# Replacements in an antibody Fv against a bacterial CSD domain-containing protein

The target, a bacterial CSD domain-containing protein: MAETQKQIPALRGTVLWFNHRRGYGFLKRADGEADLFVHYSGIDARGYRQLQPDQRVEFTVVAGEKGPMATNVRVVED

The starting Fv, numbered sequentially along each chain (H: marks heavy, L: light, and target residues have no prefix): VH: QVQLQESGPGLVKPSETLSLTCAVSGYSFSKVIWLGWIRQPPGKGLEWIGSISNSGFTSYNPSLKSRVTISVDTSKNQFSLKLSSVTAADTAVYYCAGSPGNDDLLGNWGQGTLVTVSS VL: QSVLTQPPSVSAAPGQKVTISCSGSSSNSDDYYVSWYQQLPGTAPKKLIYDNDERPSGIPDRFSGSKSGTSATLGITGLQTGDEADYYCGTELDYGTWVFGGGTKLEIK

Predicted structure:
């Protein structure tokens, strides 16, 4: 069924660090591109707005005022 | 351990552009995620100039923003500071500081380099 | 605009305790996290404390930090002549933006 197929694959990476007091952190991208800024508002709004080091994540990249940012970030299991 | 080292001309003429680089050594550059420039006029306090991530996420001190450019060159393991239209008030020791792969902002500092603005 | 205010100087004798204050403005002071830096004469600053009360590896526990409301405090016990330095507080105001206090000179008599 077409509805079960993703239109564009999400990017993958791991959490380098996330500071819950400051509300932001950085992701290491699996594609080898530069580390990516993540704000807590870009984390999937399922009640889990914090990330932990070494967690595996999926995300997309958007343009932000200060530079590229992660959005639709969610923790994934391999 | 990560080492940060500032370099550039120690003397700059008024109205010209101050240009410095910060070299990262001891670790791969990919472990320095967050890099900042700070200055200290002789006998005075610390002033944050701006910060940049290795992906180009950049913030500037509003009082300097119109004259400052900070950039990163990952192929050379360096980042740089340019400050335009300098005056004697820009005479200071300039430091770079960074975080090697952690969220510990401004944890590692270079030794600093004095830049004098004089005719 | 945010300003961190520190006393210009404090003094104490060797072996004593001293505290150094850092006060933020009322407009954004309750939700900030303070770091402390030691600058020995002629050297680069060294981080002593981050996130109000955390010590980086290698910093002895005679250096401590705390924060109550708009005021942060660096405590130094067992003062040594080598502690004579300038001490700065600093805080991140927004993602990647930073501000420092004016600095406090510690004199050991």
């Amino acid at each position: 069924m077409a509805e079960t197929q993703k239109q564009i694959p999400a990017l993958r990476g791991t959490v380098l660090w996330f500071n819950h007091r400051r509300g932001y952190g950085f992701l290491k991208r699996a594609d080898g591109e530069a580390d990516l800024f993540v704000h807590y508002s870009g984390i999937d709004a399922r009640g889990y707005r914090q990330l932990q080091p070494d967690q595996r994540v999926e995300f997309t990249v958007v343009a932000g005022e200060k530079g590229p940012m992660a959005t639709n970030v969610r923790v994934v299991e391999d | 351990q990560v080492q940060l080292q500032e370099s550039g001309p120690g003397l700059v003429k008024p109205s010209e552009t101050l240009s410095l680089t910060c070299a990262v050594s001891g670790y791969s550059f990919s472990k320095v995620i967050w890099l900042g420039w700070i200055r200290q006029p002789p006998g005075k306090g610390l002033e944050w100039i701006g910060s940049i991530s290795n992906s180009g996420f950049t913030s500037y001190n509003p009082s300097l923003k119109s004259r400052v450019t900070i950039s990163v060159d990952t192929s050379k393991n360096q980042f740089s500071l340019k400050l335009s239209s300098v005056t004697a008030a820009d005479t200071a020791v300039y430091y770079c500081a960074g975080s090697p792969g952690n969220d510990d902002l401004l944890g590692n500092w270079g030794q600093g380099t004095l830049v004098t603005v004089s005719s | 605009q945010s300003v961190l205010t520190q006393p210009p100087s404090v003094s104490a004798a060797p072996g004593q305790k001293v505290t150094i204050s850092c006060s933020g403005s009322s407009s954004n002071s309750d939700d900030y996290y303070v770091s402390w830096y030691q600058q020995l004469p002629g050297t680069a600053p060294k981080k002593l404390i981050y996130d109000n009360d955390e010590r980086p590896s290698g910093i002895p526990d005679r250096f401590s930090g705390s924060k109550s409301g708009t005021s942060a405090t660096l405590g130094i016990t067992g003062l040594q002549t080598g502690d004579e330095a300038d001490y700065y507080c600093g805080t991140e105001l927004d993602y990647g933006t930073w501000v420092f206090g004016g600095g406090t000179k510690l004199e050991i008599k």

All structures here were modelled, and every binding outcome is a prediction drawn from them rather than a measurement.

## 1. H:L105N and L:D51W

With H:L105N and L:D51W applied, predicted binding to the target was roughly maintained. H:L105 in CDR-H3 had rested against R22, which the polar asparagine hardly reached. In CDR-L2, tryptophan spread over N19, R21 and R22 but could not keep the aspartate's salt bridge to R21. L:E54 formed a bridge to R21 instead, possibly compensating, while L:Y95 lost its hydrogen bond to H39. The starting design remained the running best.

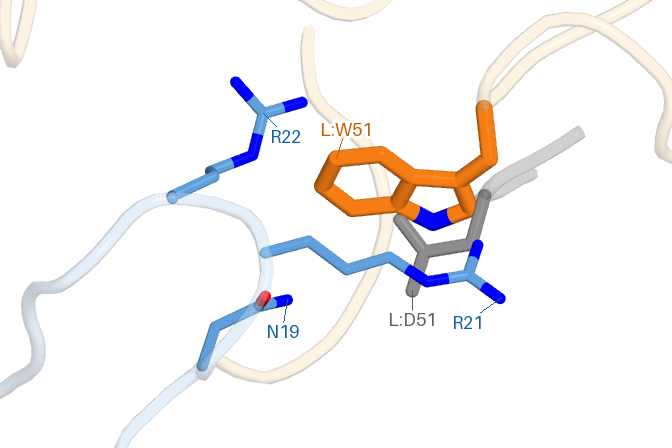
L:D51W beside N19, R21 and R22, with the old side chain in gray, the new one in orange and target residues in blue. Throughout, dashed lines are the polar contacts of just the one model drawn; the description keeps to bonds found in a majority of the models.

## 2. H:I33Y and H:N102I

Next to the running best, the variant with H:I33Y and H:N102I was predicted to bind about equally well. The original residues, in CDR-H1 and CDR-H3, had only grazed W17, and both replacements settled against it. L:Y95 gained contact with K66 and lost its hydrogen bond to H39. Covering a tryptophan with nonpolar atoms is often useful, but it brought no net benefit here, and neither replacement was kept.

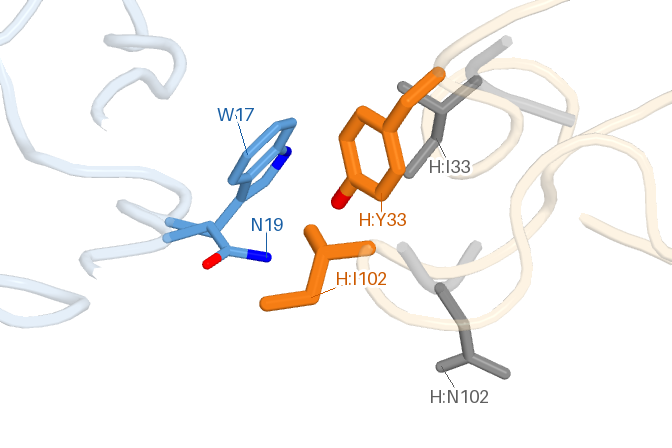
H:I33Y and H:N102I near W17 and N19, with the old binder laid onto the new pose.

## 3. H:F57T and H:D103S

Against the target, the form carrying H:F57T and H:D103S was predicted to perform worse than the running best. H:F57 in CDR-H2 had lain against F37, K66 and G67, whereas H:D103 in CDR-H3 had scarcely met R22. The variant could not be placed reliably, so its contacts were unknown. Exchanging a large hydrophobic ring for a small, partly polar side chain was the likelier cause, although the effects were not separated. Both replacements were dropped.

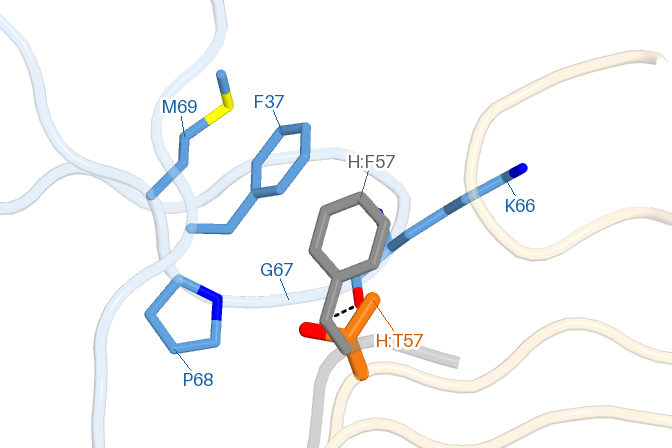
H:F57T with F37, K66, G67, P68 and M69 of the target.

## 4. L:D94E and L:Y95F

Applied to the running best, L:D94E and L:Y95F were about neutral for modelled binding. In CDR-L3, glutamate preserved the aspartate's salt bridge to K66. Phenylalanine kept the ring against Y24, F37 and H39 and also met K66, but the hydrogen bond to H39 and the backbone hydrogen bond to K66 disappeared. This suggested that the ring mattered more than the tyrosine's hydroxyl. The pair was not adopted.

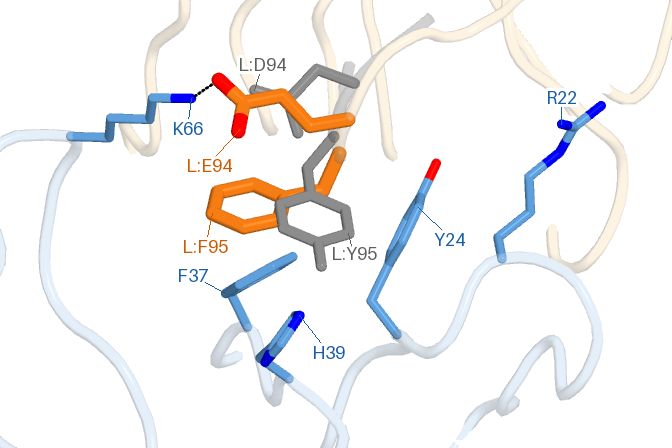
L:D94E and L:Y95F with R22, Y24, F37, H39 and K66.

## 5. L:D94E and L:G96A

On this prediction, L:D94E with L:G96A would make binding stronger. The contacts did not explain why. This time L:E94 only brushed K66, losing the salt bridge, and neither glycine nor alanine at L:96 held the target steadily. L:Y95 gained contact with K66, but the hydrogen bonds from H:S59 to K66 and from L:Y95 to H39 were lost. Alanine restricts a backbone more than glycine and may have steadied CDR-L3, though neither replacement was tested alone. Both entered the running best.

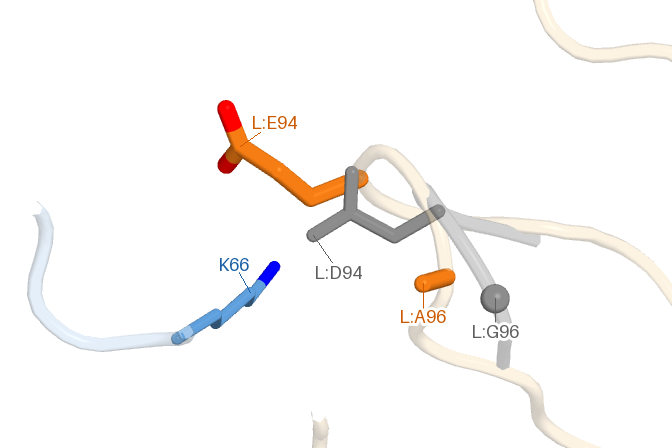
L:D94E and L:G96A shown with K66.

## 6. L:D31R

With L:D31R applied, binding was expected to stay about the same. Neither the aspartate nor the arginine at this CDR-L1 position made lasting contact with the target, which may be why even a charge reversal mattered little. The running best was unchanged.

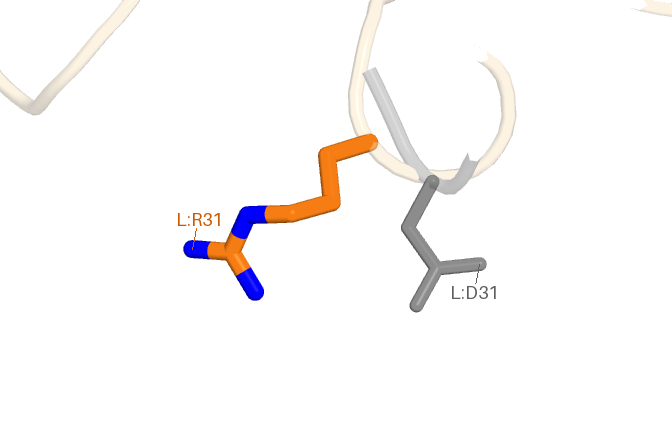
L:D31R, with no target residue near enough to be drawn.

## 7. H:S53Y

Compared with the running best, the H:S53Y variant bound about equally well in the prediction. Serine in CDR-H2 had touched F26, and the larger tyrosine reached W17 as well. H:S59 regained its hydrogen bond to K66, but H:F57 lost G67 and M69, and H:T58 lost its backbone pairing with K66. Gains in one part of the loop seemed to be paid for in another, and the serine stayed.

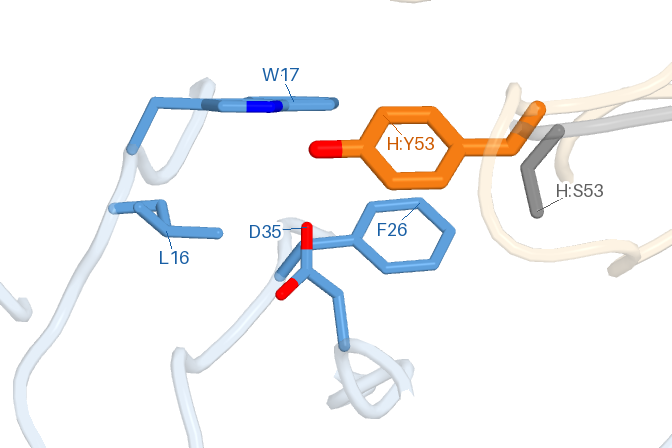
H:S53Y among L16, W17, F26 and D35.

## 8. L:E92N

The L:E92N form was computed to perform far worse than the running best. In the starting design, this CDR-L3 glutamate had formed a salt bridge with R22 and had lain against Y24, hydrogen-bonding to it. Asparagine is shorter and uncharged, so it probably could not reproduce that arrangement, although no trustworthy pose was available to confirm this. The glutamate was retained.

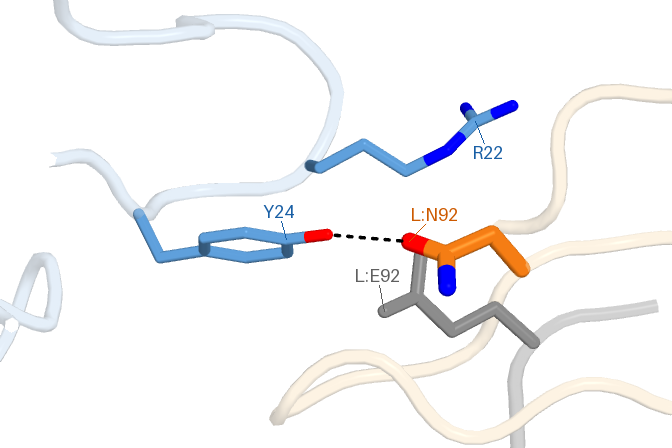
L:E92N shown with R22 and Y24.

## 9. H:L35K and H:F57M

Introduced into the running best, H:L35K and H:F57M disfavored predicted binding. Methionine kept the phenylalanine's contacts with F37, K66 and G67 and exchanged M69 for P68. Position H:35 in CDR-H1 had no stable target contact before or after. Elsewhere, H:W34 gained a hydrogen bond to Y24, and backbone hydrogen bonds linked H:N102 to R22 and L:D51 to R21. However, L:D51 lost its salt bridge to R21, and H:S55 no longer rested on D35.

A charge in place of leucine may have disturbed the antibody's own packing, but this variant alone could not assign the blame. The pair was set aside.

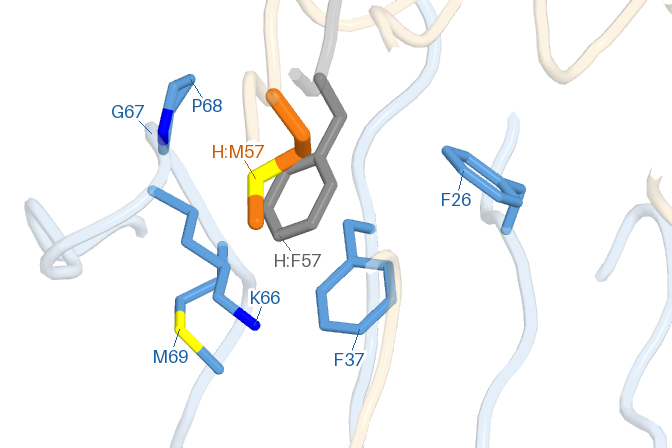
H:F57M with F26, F37, K66, G67, P68 and M69.

## 10. H:S55T and L:D31R

As modelled, H:S55T with L:D31R would strengthen binding. In CDR-H2, serine had touched D35 and hydrogen-bonded to its backbone. Threonine gave up that bond but, with its extra methyl group, lay against both F26 and D35. L:R31 now hydrogen-bonded to the backbone of R21 and leaned on Y40, where aspartate had held nothing steadily, while L:D51 lost its packing against R21.

L:D31R alone had been neutral in variant 6, so the gain appeared to require the threonine, either by itself or together with the arginine. Both were carried forward.

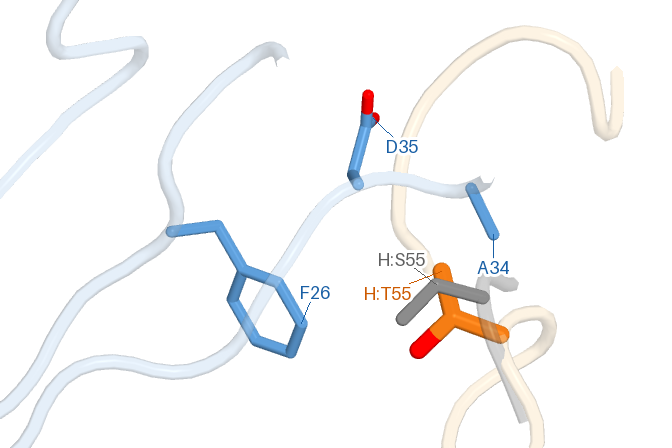
H:S55T beside F26, A34 and D35.

## 11. H:T58W

With H:T58W applied, predicted binding was reduced. This CDR-H2 position hydrogen-bonded to K66 backbone to backbone. Tryptophan preserved the bond and added packing against K66, but L:Y95 lost its own backbone hydrogen bond to that lysine. The same bond had gone without net cost in variant 4, so it was at most a partial explanation. The bulky ring may have crowded a spot that both chains approached, and the threonine was kept.

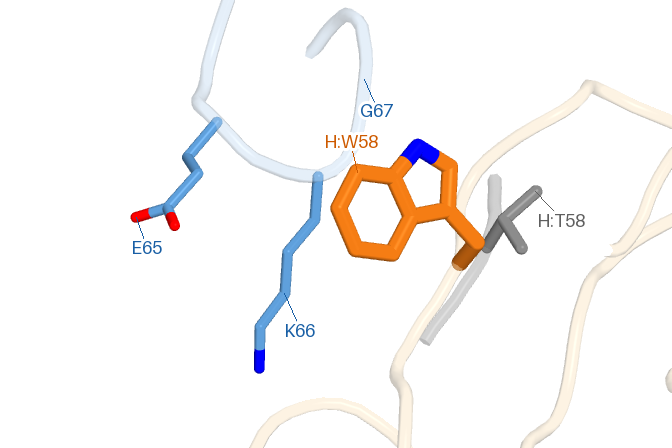
H:T58W next to E65, K66 and G67.

## 12. H:F57M

Next to the running best, the H:F57M variant was predicted to bind better. Methionine again held F37, K66 and G67 and traded M69 for P68. H:D103 gained a backbone hydrogen bond to R22, while salt bridges from H:K65 to E65 and from L:D51 to R22 were lost. An aliphatic side chain may have fitted this patch better than a flat ring.

The replacement joined the running best. It also pointed to H:L35K as the liability in variant 9, although the background had changed in between.

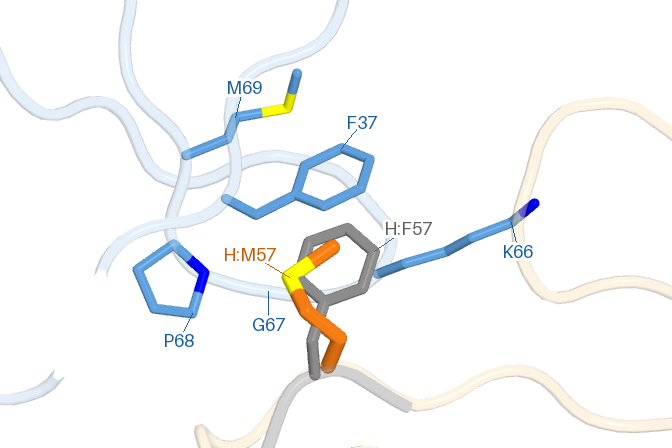
H:F57M against F37, K66, G67, P68 and M69.

## 13. L:Y95K

Against the target, the L:Y95K form was expected to perform far worse than the running best. Lysine still touched F37, H39 and K66, but lost Y24 and the backbone hydrogen bond to K66. Nearby, H:S59 switched from packing against K66 to hydrogen-bonding with it, and L:E92 gained packing against R22.

Since phenylalanine had been tolerated here, the likely problem was the missing ring among the target's aromatic residues, perhaps worsened by a positive charge beside K66. The tyrosine stayed.

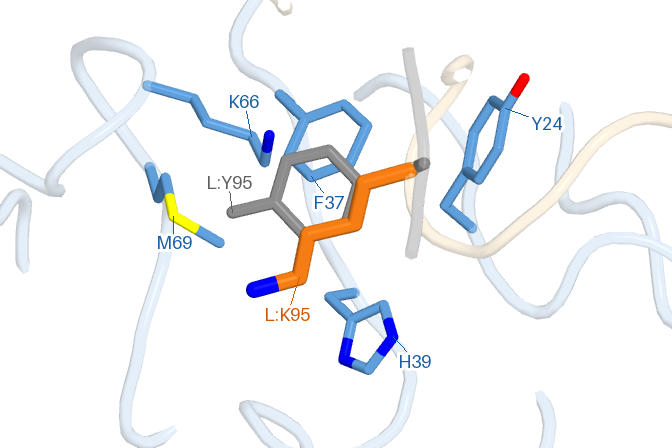
L:Y95K among Y24, F37, H39, K66 and M69.

## 14. H:M57I

Applied to the running best, H:M57I favored computed binding. Isoleucine kept F37, K66 and G67 and let go of P68, so added contacts could not account for the gain. Its branched side chain is less flexible than methionine and may have lost less freedom on binding. Threonine, tried in variant 3, is also branched but is smaller and polar, suggesting that hydrophobic bulk mattered too. H:I57 was carried forward.

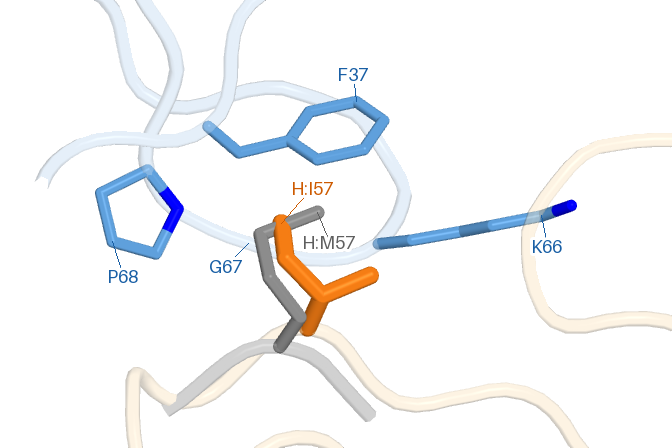
H:M57I with F37, K66, G67 and P68.

## 15. L:N52D

On this prediction, L:N52D would make little difference to binding. Neither residue at this CDR-L2 position engaged the target consistently, so the new charge found no steady partner there. L:R31 gained a hydrogen bond to the backbone of the target's H20 and contact with G23, without evident benefit. The replacement was not kept.

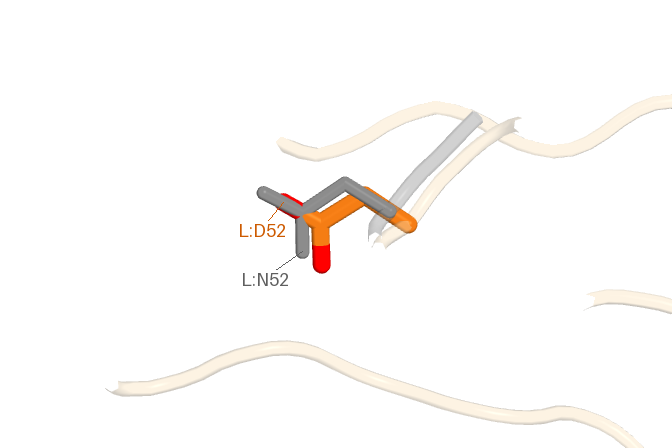
L:N52D, with no target residue within drawing distance.

## 16. H:N54Y and L:N52D

With H:N54Y and L:N52D applied, modelled binding was more or less maintained. Unlike the asparagine, which had no steady contact, tyrosine in CDR-H2 lay against F26 and D35 and hydrogen-bonded to D35. Position L:52 remained disengaged. H:I33 gained W17 and F26, and H:N102 a backbone hydrogen bond to N19, but H:V32 lost F26 and D35, and H:W34 lost F26. The new ring apparently redistributed contact over a surface that was already covered, and the running best stood.

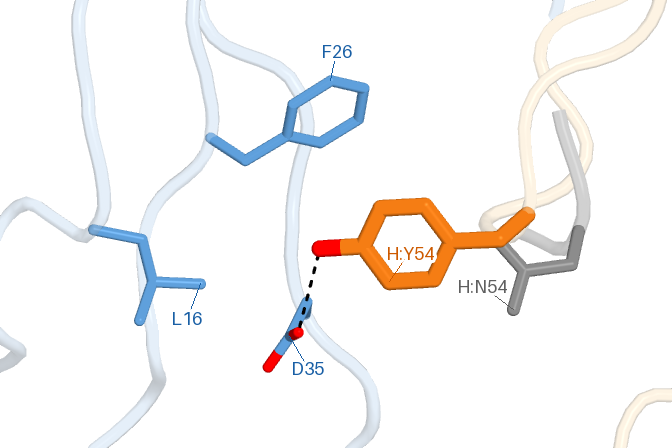
H:N54Y near L16, F26 and D35 of the target.

## 17. L:D51P

Relative to the running best, the L:D51P variant was predicted to bind worse. Proline touched R21 but could not replace the aspartate's salt bridge to it. In variant 1, L:E54 had taken over that role, whereas no substitute appeared here. Losing the charge pair was therefore a plausible cause, as was proline's constraint on the CDR-L2 backbone. The aspartate was retained.

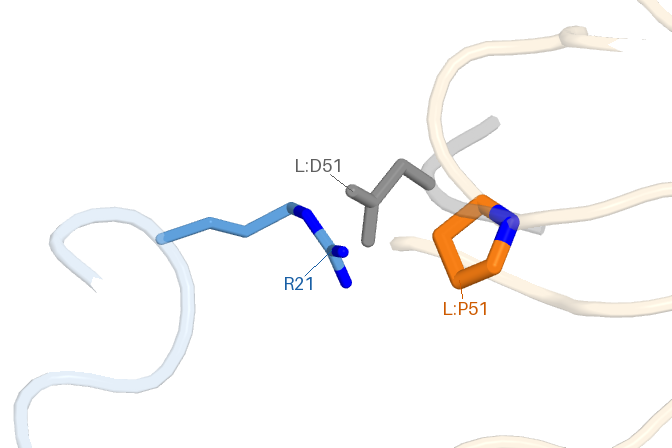
L:D51P beside R21.

## 18. L:R31K

The L:R31K form performed on a par with the running best in the prediction. Neither basic side chain held the target steadily in this comparison, suggesting that the arginine's contacts in variants 10 and 15 were not dependable. L:R31 stayed in place.

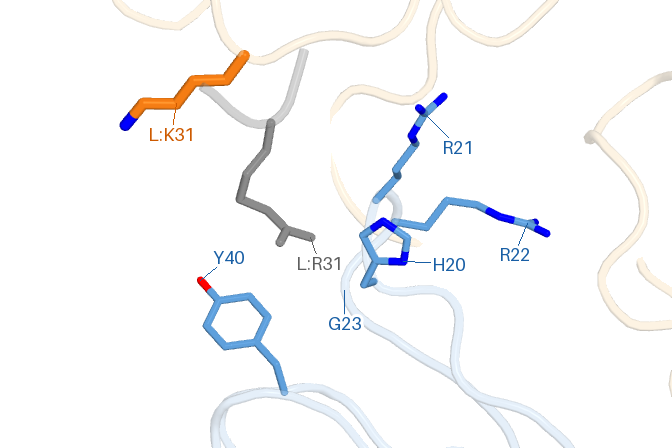
L:R31K with H20, R21, R22, G23 and Y40 of the target.

## What the predictions favored

The best design overall was variant 14, carrying H:S55T, H:F57I, L:D31R, L:D94E and L:G96A. It was predicted to bind far better than the start, and its interface was modelled with confidence.

Its sequence: VH: QVQLQESGPGLVKPSETLSLTCAVSGYSFSKVIWLGWIRQPPGKGLEWIGSISNTGITSYNPSLKSRVTISVDTSKNQFSLKLSSVTAADTAVYYCAGSPGNDDLLGNWGQGTLVTVSS VL: QSVLTQPPSVSAAPGQKVTISCSGSSSNSDRYYVSWYQQLPGTAPKKLIYDNDERPSGIPDRFSGSKSGTSATLGITGLQTGDEADYYCGTELEYATWVFGGGTKLEIK

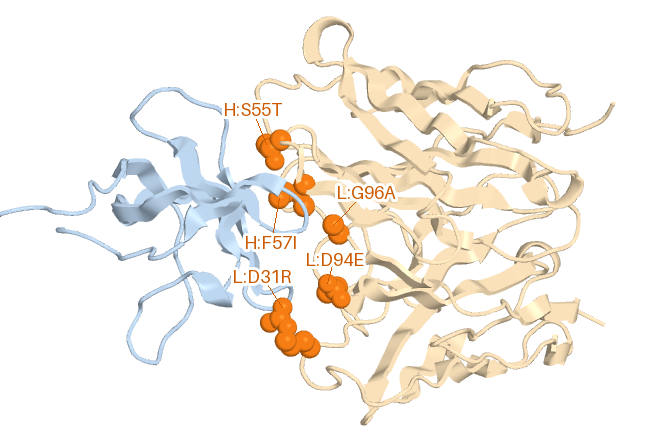
The whole final complex, with the target in pale blue, the binder in pale orange and side chains that differ from the start as orange spheres.

On the target's aromatic strands, the predictions favored fitted, largely nonpolar side chains. H:W34 covered Y24, F26 and F37, while H:V32 and H:T55 met F26 and D35. At H:57, facing F37, K66 and G67, isoleucine was preferred to methionine, and methionine to phenylalanine. L:95 appeared to need an aromatic ring against Y24, F37 and H39.

Near the target's arginine loop, the predictions favored keeping the acidic residues L:D51, paired with R21, and L:E92, whose partner in the final model was Y24. L:Y33 rested on R21, H:N102, H:D103 and H:L105 engaged R22, and H:N102 also reached W17 and N19. K66 was held by backbone hydrogen bonds from H:T58 and L:Y95, a hydrogen bond from L:T97 and packing from H:S59, with no apparent need for a salt bridge from L:94.

The predictions argued most strongly against asparagine at L:92 and lysine at L:95. They also disfavored proline at L:51 and tryptophan at H:58 and, less certainly because they came in pairs, threonine at H:57 and lysine at H:35. Extra rings facing W17 or F26 offered no net predicted gain.